# Fitting an antibody to a charged and aromatic patch of AdaA

A surface that mixes charges with aromatic rings poses a chemical problem: a binder must cover the greasy parts without leaving buried polar groups unpaired. This site on AdaA, a bacterial transcriptional activator and DNA repair enzyme, sets aspartates and arginines among tyrosines, phenylalanines and alanines.

Target sequence: MLIKHRMTRKAFPKIYLYRRIVYAKLFIDNHYDEKIDLDNIADAAFFSRFHFIRLFHAVYKKTPHQHLSFVRIEKAKLLLTSGLSVSQVCYAVGFESASSFAGLFKRLTGQNPSVYQKDQHKRLTDIAKTPLKYIPNCFAEKKGWR

Starting antibody Fv: VH: QVQLQQSDAELVKPGASVKISCKASGYSLTSYNVHWAKQKPEQGLEWIGYISPSRGNTKYNEKFKGKATLTADKSSSTAYMQLNSLTSEDSAVYFCKRKVFDHWGQGTTLTVSS VL: DIQMTQSPASLSVSVGETVTITCRASENALFQVAWYQQKQGKSPQLLVYAAEDLADGVPSRFSGSGSGTQYSLKINSLQSEDFGSYYCQHSYGASETFGGGTRLEIK

Predicted complex (target, then binder):
Amino acid sequence: MLIKHRMTRKAFPKIYLYRRIVYAKLFIDNHYDEKIDLDNIADAAFFSRFHFIRLFHAVYKKTPHQHLSFVRIEKAKLLLTSGLSVSQVCYAVGFESASSFAGLFKRLTGQNPSVYQKDQHKRLTDIAKTPLKYIPNCFAEKKGWR
Amino acid sequence: QVQLQQSDAELVKPGASVKISCKASGYSLTSYNVHWAKQKPEQGLEWIGYISPSRGNTKYNEKFKGKATLTADKSSSTAYMQLNSLTSEDSAVYFCKRKVFDHWGQGTTLTVSS
Amino acid sequence: DIQMTQSPASLSVSVGETVTITCRASENALFQVAWYQQKQGKSPQLLVYAAEDLADGVPSRFSGSGSGTQYSLKINSLQSEDFGSYYCQHSYGASETFGGGTRLEIK
């Protein structure tokens, strides 16, 4: 039965199958801050749920959910240096729960968000005070600063 | 053979509620989302929302939040749409559908009349 | 939510003519556009999905095209069974939107 739903009039190139996977990934990348229903993304791309997860993982080596989590945490790392509170960052990257955000952030980065934010502020302050510490050694040696 | 069999036409009074059923056969209800659409006579299609029967999560068109409630019963392979606080504006044909490997129910006509 | 503006609203044409129906999305639809045909008193049926892909059993005189915000359904050499209503649909992420529809009538 399911095999009967193949395209009938033109050969369907396998590249266009993967094009739908690429566009689903781009949707996640551009809407990470919204409440995303990953079952709907598969449905919108005309894939069964399990086929979508399998193909997405084959291409990106992550499940769609893992990819969404990765994008959200990478954006959170940037926002934590912008003067927003941890709570503001949590909701800005699409989490509904501060505890869920903190747990995932720690799992992916190794630190709680507040600790990460504090360390980044300290790093920025340290760069301002002792910039040589952050200049690559080979360049500093050429300039005679080391 | 994949089928989506909807419940019979309904004639109801304003202010009432109605529950339209959509029984899936020929496939596992939990493998695909169930979508619902509204069509008034001589008018276009309007998306109401979907349900993921495996997880129970739903999404609604903002226009239908508070009007429609989508549920699913895995054991009977049936999706449901309840419409509340009916007015004449709710008189329409309502369809359930499966988007992946397209299948539509036959439609359920709802008439809200005083 | 993304808006789909479908045109024309109606079209009167003869058998054998070529017809183009368009949908404009309020933002990039990323090929997530489907086209449905509905004959009077019947349920809609999928013609095209993912902008360009024909559904099973759909005649090759139907074709979809487009990118970005602009999408089209083309019917070559229109047949008598092709009269009815046509709808585009966008399902970009968490929202689903039908276009306003196009009634295709015999001239």

HC and LC denote the heavy and light chains, each numbered sequentially; residues without a chain label belong to the target. Each step mutates the parent, the best design so far. All structures and binding outcomes come from computer prediction, with nothing measured in the lab.

## Step 1

LC E52 forms a salt bridge with target R19, and LC Y92 rests against F27. What do LC E52D and Y92W do?

Prediction: Predicted binding is essentially unchanged, so the parent stays. The aspartate pairs with both R9 and R19, while the larger tryptophan covers A24, F27, I41, A44 and A45. These extra contacts bring no evident net gain.

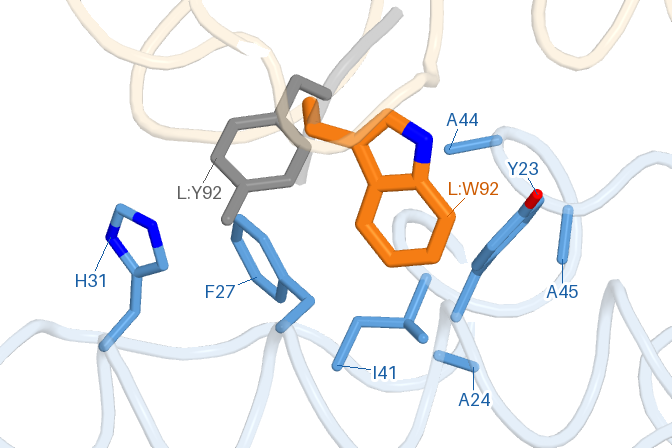
LC Y92W near target A24, F27, I41, A44 and A45, with the old side chain gray, the new one orange and the target blue. Throughout, dashed lines are the polar contacts of just the one model drawn; a bond that most other predictions lack is treated as absent in the text.

## Step 2

LC D53 pairs with target R20, LC S91 grazes A44, and LC Y92 lies on F27. How do LC D53E, S91H and Y92W fare?

Prediction: This design is predicted to bind better and becomes the parent. The histidine hydrogen-bonds to the A44 backbone and packs against F46, and the tryptophan again spreads over the patch around F27. The glutamate only brushes the target, and LC G93 loses its backbone hydrogen bond to N40. Fuller coverage by CDR-L3 may explain the gain, though no mutation is isolated.

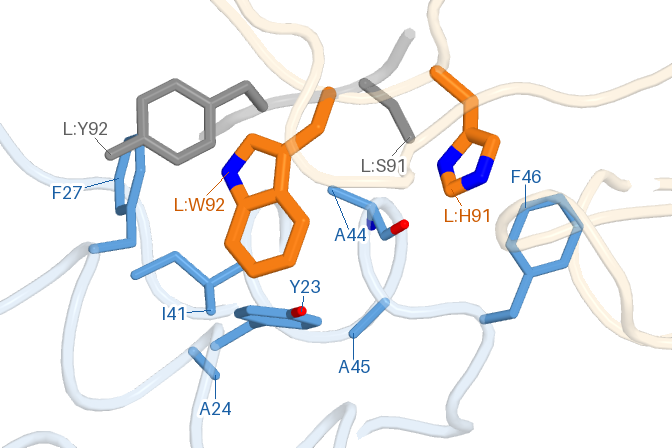
LC Y92W and S91H beside target F27, I41, A44 and F46.

## Step 3

In CDR-H3, HC K99 makes a salt bridge and a backbone hydrogen bond with target D43 and leans on F46. HC V100 contacts F46 and F47. What follows from HC K99N and V100L?

Prediction: Predicted affinity decreases sharply, and the parent is kept. The model cannot place the antibody reliably. Asparagine lacks lysine's charge and reach, and leucine may crowd the phenylalanines.

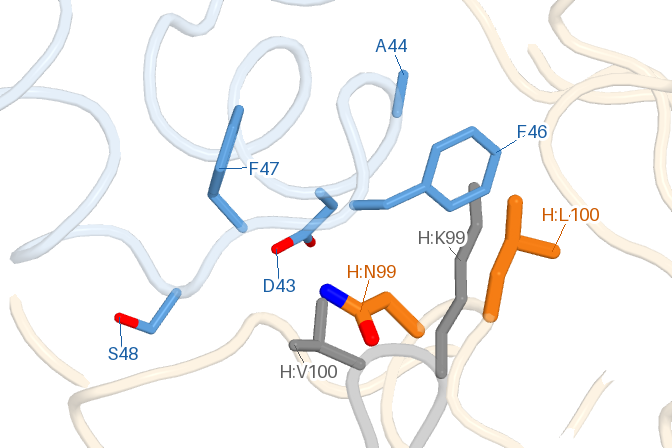
HC K99N and V100L with target D43, F46 and F47.

## Step 4

HC N57 hydrogen-bonds to target D37, while LC E96 sits near the like charge of D43. What about HC N57F with LC E96L?

Prediction: The variant is a much poorer predicted binder, with no trustworthy pose, and is dropped. Removing a repulsion looks attractive, but both mutations put greasy groups near carboxylates, and phenylalanine cannot replace the hydrogen bond.

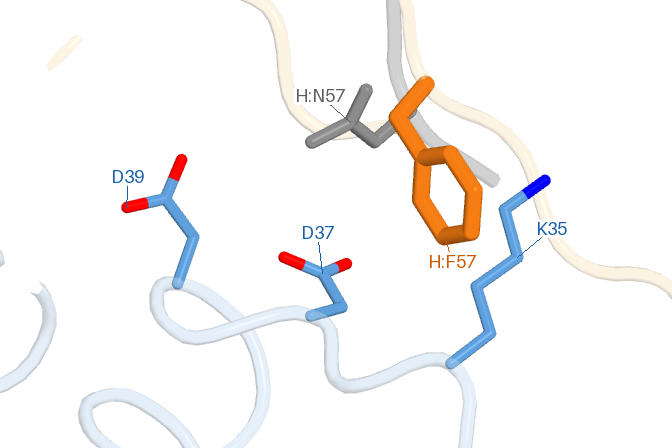
HC N57F near target K35, D37 and D39.

## Step 5

HC T30 grazes target R49, HC Y32 packs against S48, and LC F31 lies on Y23. What comes of HC T30D, HC Y32R and LC F31H?

Prediction: Predicted binding is far weaker, so none is kept. The aspartate still only grazes R49, and the histidine hydrogen-bonds to Y23. The arginine pairs with D43, while HC K99 loses that salt bridge and HC S52 its hydrogen bond to D39. Arginine may be disrupting an existing polar network.

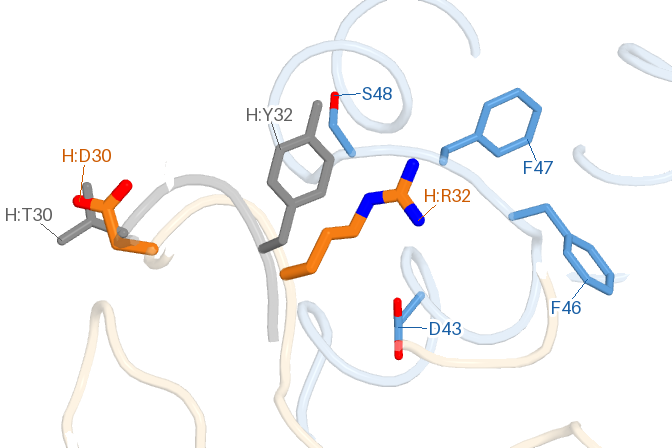
HC Y32R and T30D with target D43, F47 and S48.

## Step 6

With HC Y32 on target S48 and LC F31 on Y23, what is the effect of HC Y32L and LC F31Y?

Prediction: Predicted affinity holds about level, and the parent stands. The leucine makes no lasting contact, the tyrosine covers R19 as well as Y23, and HC K99 loses its salt bridge. Neither that bridge nor the S48 contact seems indispensable.

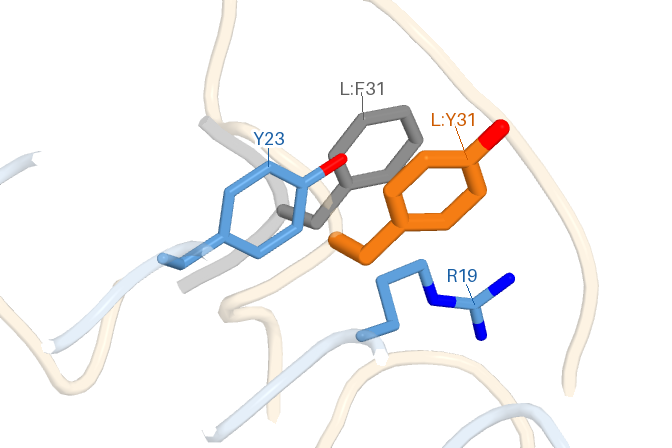
LC F31Y beside target R19 and Y23.

## Step 7

HC K99 spans target D43 and F46, and LC F31 meets Y23. How does the design respond to HC K99S and LC F31H?

Prediction: It is predicted to bind much worse and is discarded. No dependable pose emerges. Serine may leave a gap where lysine's long chain lay, although the histidine could also contribute.

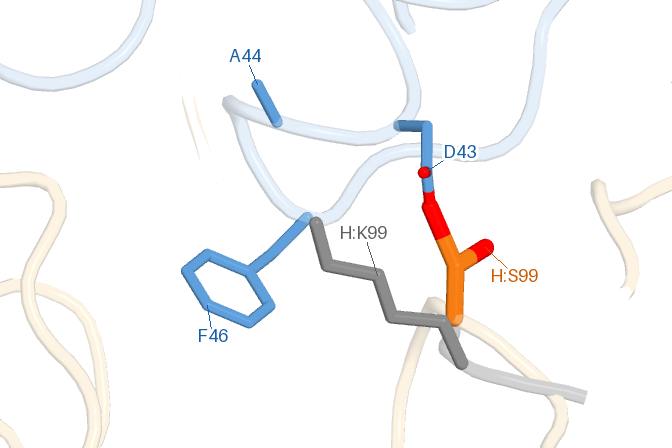
HC K99S near target D43, A44 and F46.

## Step 8

HC S54 hydrogen-bonds to target R49, and HC K99 engages D43 and F46. What happens with HC S54V and K99T?

Prediction: Predicted binding is weaker, leaving the parent in place. Valine packs against R49 but has no hydroxyl to bond with it. Threonine hydrogen-bonds to D43 and still touches F46, perhaps a partial substitute for lysine.

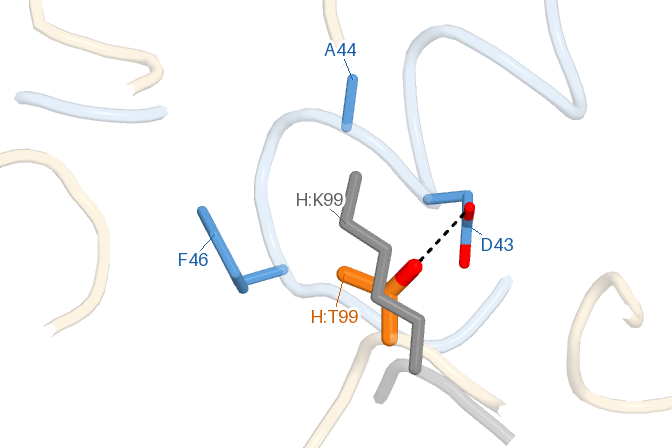
HC K99T with target D43, A44 and F46.

## Step 9

HC S52 hydrogen-bonds to target D39, and HC K99 pairs with D43. Where do HC S52P and K99M lead?

Prediction: Predicted affinity decreases steeply, the pose is uncertain, and the variant is set aside. Methionine offers length without charge, while proline removes a hydroxyl and may distort CDR-H2. Either could leave an aspartate poorly partnered.

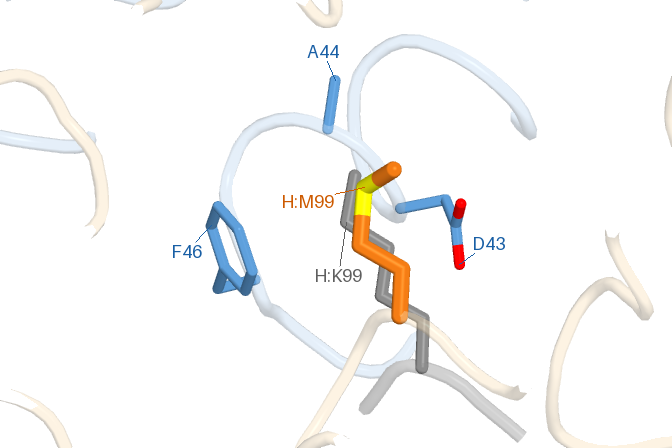
HC K99M beside target D43, A44 and F46.

## Step 10

HC T30 skims target R49, HC Y32 contacts S48, and LC V33 has no regular target contact. What do HC T30D, HC Y32R and LC V33I bring?

Prediction: This is a far poorer predicted binder, so the parent remains. The model settles on no convincing arrangement. The two HC mutations recur from step 5, which casts suspicion on them without separating their effects.

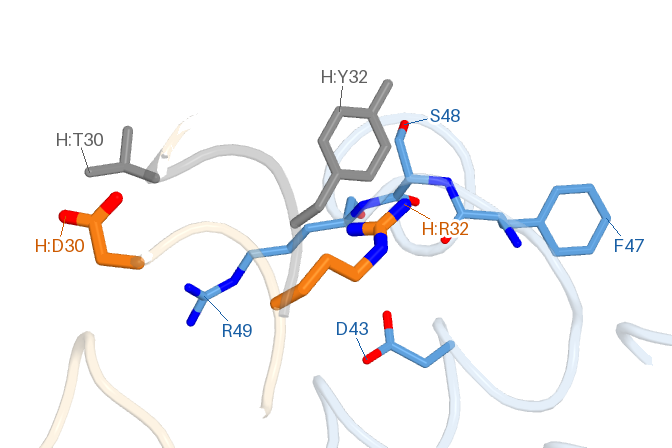
HC Y32R and T30D near target D43, S48 and R49.

## Step 11

LC L30 brushes target Y23, LC F31 packs against it, and LC E53 lightly touches R9, Y16 and R19. How do LC L30Y, F31M and E53Y compare?

Prediction: The variant is predicted to bind worse and is not kept. LC Y53 packs against Y16 and hydrogen-bonds to R19, but LC Y30 and M31 make only glancing contacts. Losing the ring on Y23, or a negative charge near the arginines, may outweigh the additions.

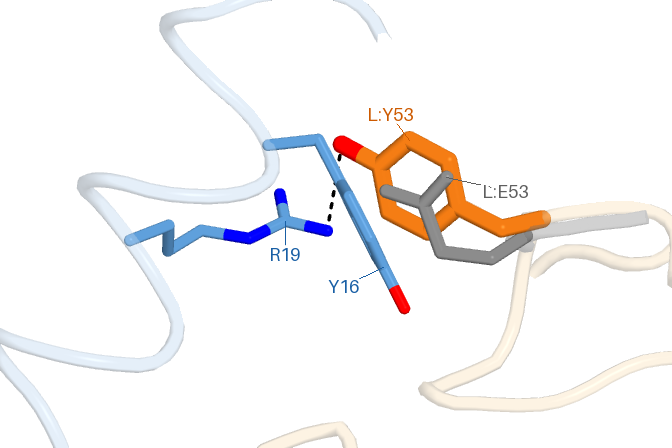
LC E53Y with target Y16 and R19, the old binder laid onto the new pose.

## Step 12

HC T30 grazes target R49, HC R55 pairs with D39 but lies near the like-charged R49, and framework residue LC Y49 contacts F46. What results from HC T30V, HC R55G and LC Y49H?

Prediction: Predicted binding is about the same, and the parent is retained. Valine and glycine make no stable target contact, while histidine packs against R20 and F46. Losing a salt bridge may be offset by removing a repulsion.

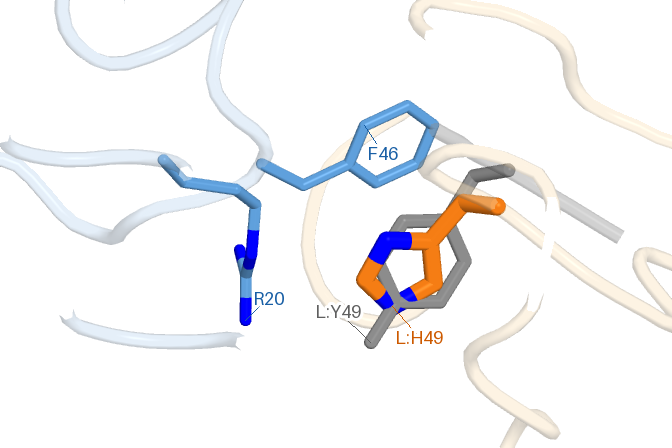
LC Y49H beside target R20 and F46.

## Step 13

HC Y50 hydrogen-bonds to target D37 and N40, HC K99 engages D43 and F46, and LC Y49 also meets F46. What about HC Y50R, HC K99Y and LC Y49F?

Prediction: Predicted binding is much weaker, and the mutations are dropped. The pose is too uncertain to read contacts from. A rigid ring may fit badly in lysine's space, and arginine may not reproduce tyrosine's fit against N40.

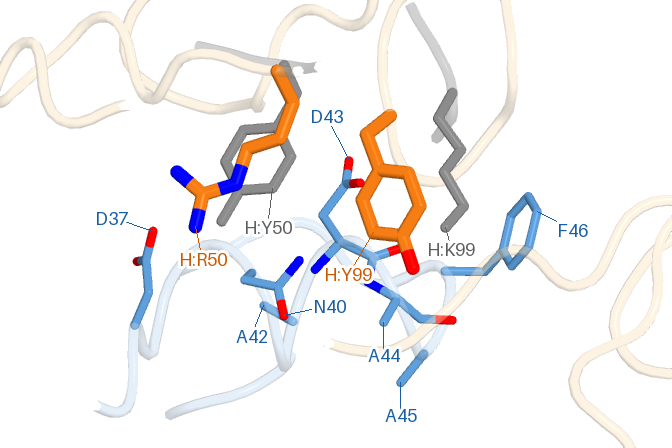
HC K99Y and Y50R near target D37, N40, D43 and F46, the variant laid onto the earlier design's pose.

## Step 14

HC T30 skims target R49, HC S52 bonds to D39, and LC E52 pairs with R9 and R19. What is the effect of HC T30D, HC S52N and LC E52D?

Prediction: Predicted affinity increases, making this the parent. HC N52 hydrogen-bonds to both D39 and R49, and R49 gains further bonds from HC N33 and the backbones of HC D30 and S31. LC D52 keeps the R19 salt bridge. The richer network around R49 plausibly outweighs the loss of HC K99's salt bridge and HC Y50's bond to D37. HC T30D is evidently tolerable, shifting suspicion in steps 5 and 10 toward HC Y32R.

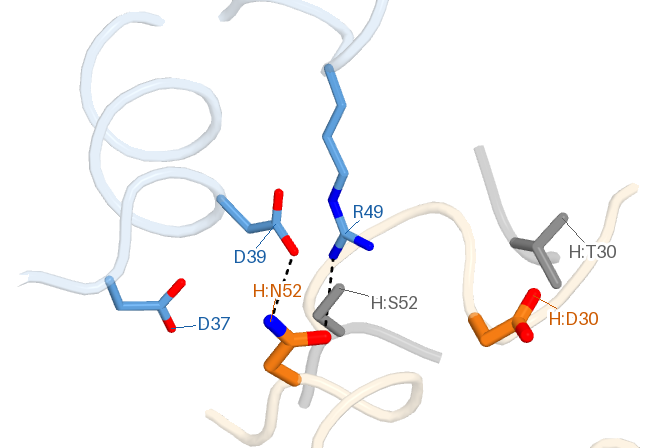
HC S52N and T30D with target D37, D39 and R49.

## Step 15

HC N33 packs against target D43 and hydrogen-bonds to R49, while LC D52 pairs with R19. What follows from HC N33L and LC D52N?

Prediction: The result is a better predicted binder and becomes the parent. Leucine packs against N40 and D43, and HC K99 regains its salt bridge. LC N52 hydrogen-bonds to R19 and contacts Y16. Some hydrogen bonds to R49 and N40 disappear, so closer packing may be worth more here, though the credit cannot be divided.

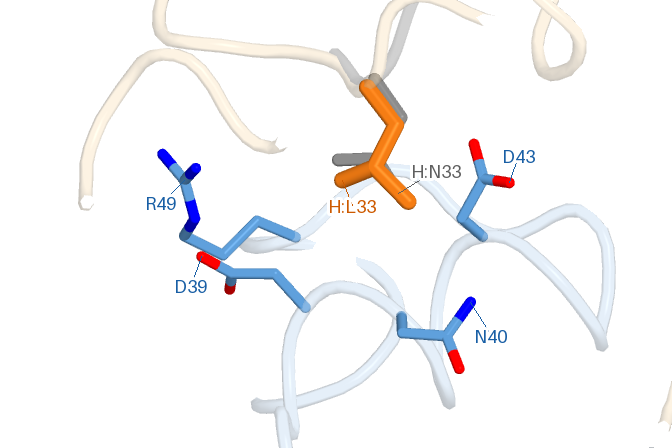
HC N33L among target D39, N40, D43 and R49.

## Step 16

HC Y32 now grazes target S48, HC K99 engages D43 and F46, and LC E96 has no persistent contact. How do HC Y32R, HC K99S and LC E96R fare?

Prediction: The design is predicted to bind far worse, so the parent stays. LC R96 pairs with D43 and hydrogen-bonds to N40, HC S99 bonds to D43 but misses F46, and HC R32 only brushes S48. These contacts do not readily explain the drop, but a positive charge supplied from elsewhere does not rescue this combination.

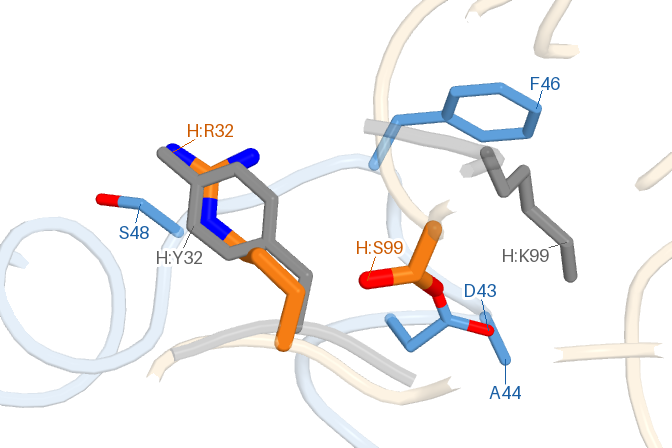
HC K99S and Y32R near target D43, F46 and S48.

## Step 17

LC F31 covers target R19 and Y23, while LC V33 and G93 make no sustained contact. What do LC F31H, V33I and G93S do?

Prediction: Predicted affinity hardly moves, and the parent is kept. Histidine preserves the packing and hydrogen-bonds to Y23, the other two stay clear of the target, and LC N52 loses touch with Y16. This suggests LC F31H and V33I were not the main trouble in earlier steps.

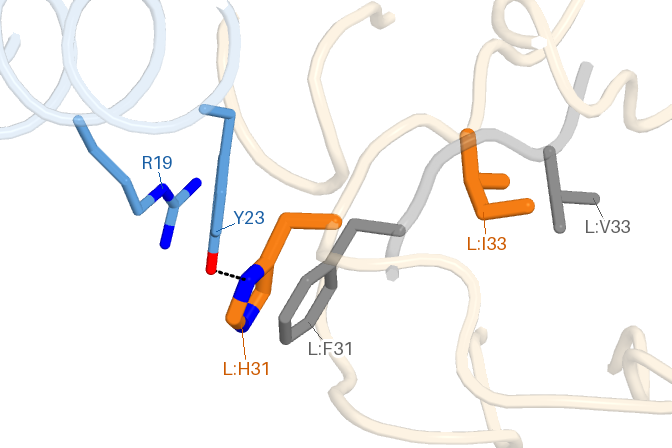
LC F31H and V33I with target R19 and Y23.

## What does this target want from a binder?

The best design comes from step 15. It is predicted to bind far better than the start, with a confidently modelled interface. It carries HC T30D, N33L and S52N, and LC E52N, D53E, S91H and Y92W.

Final sequence: VH: QVQLQQSDAELVKPGASVKISCKASGYSLDSYLVHWAKQKPEQGLEWIGYINPSRGNTKYNEKFKGKATLTADKSSSTAYMQLNSLTSEDSAVYFCKRKVFDHWGQGTTLTVSS VL: DIQMTQSPASLSVSVGETVTITCRASENALFQVAWYQQKQGKSPQLLVYAANELADGVPSRFSGSGSGTQYSLKINSLQSEDFGSYYCQHHWGASETFGGGTRLEIK

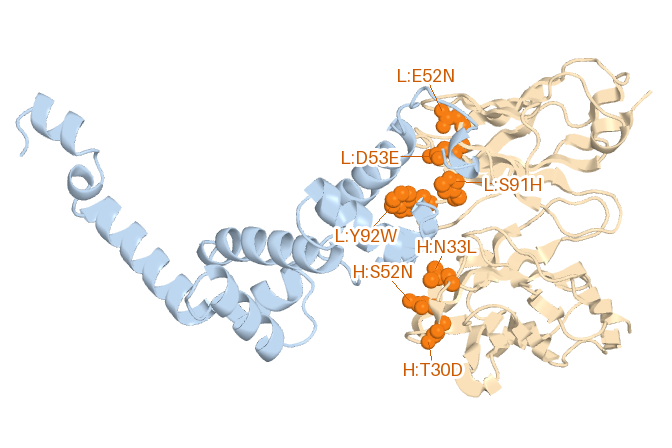
The whole final complex, with the target pale blue, the binder pale orange and side chains that differ from the start as orange spheres.

On the light chain, the predictions favor rings over the target's nonpolar surface: LC W92 across Y23, A24, F27, I41, A44 and A45, LC H91 against F46 and the A44 backbone, and phenylalanine, tyrosine or histidine at LC 31 on Y23. Nearby, LC N52 hydrogen-bonds to R19 and LC E53 pairs with R20.

On the heavy chain, they favor hydrogen-bond donors for the aspartates: HC N52 and N57 at D37, HC N52 also at D39, and HC H35 at D43. HC L33 packs against N40 and D43, HC V100 covers F46 and F47, and the HC D30 backbone holds R49. HC K99 offers both a charge for D43 and a long chain for F46.

The predictions argue against replacing HC K99 or placing arginine at HC 32. Every such variant has weaker predicted binding, though each carries other mutations too. More tentatively, they discourage swapping the polar CDR-H2 contacts for nonpolar side chains, or counting on an added salt bridge to make up for lost fit.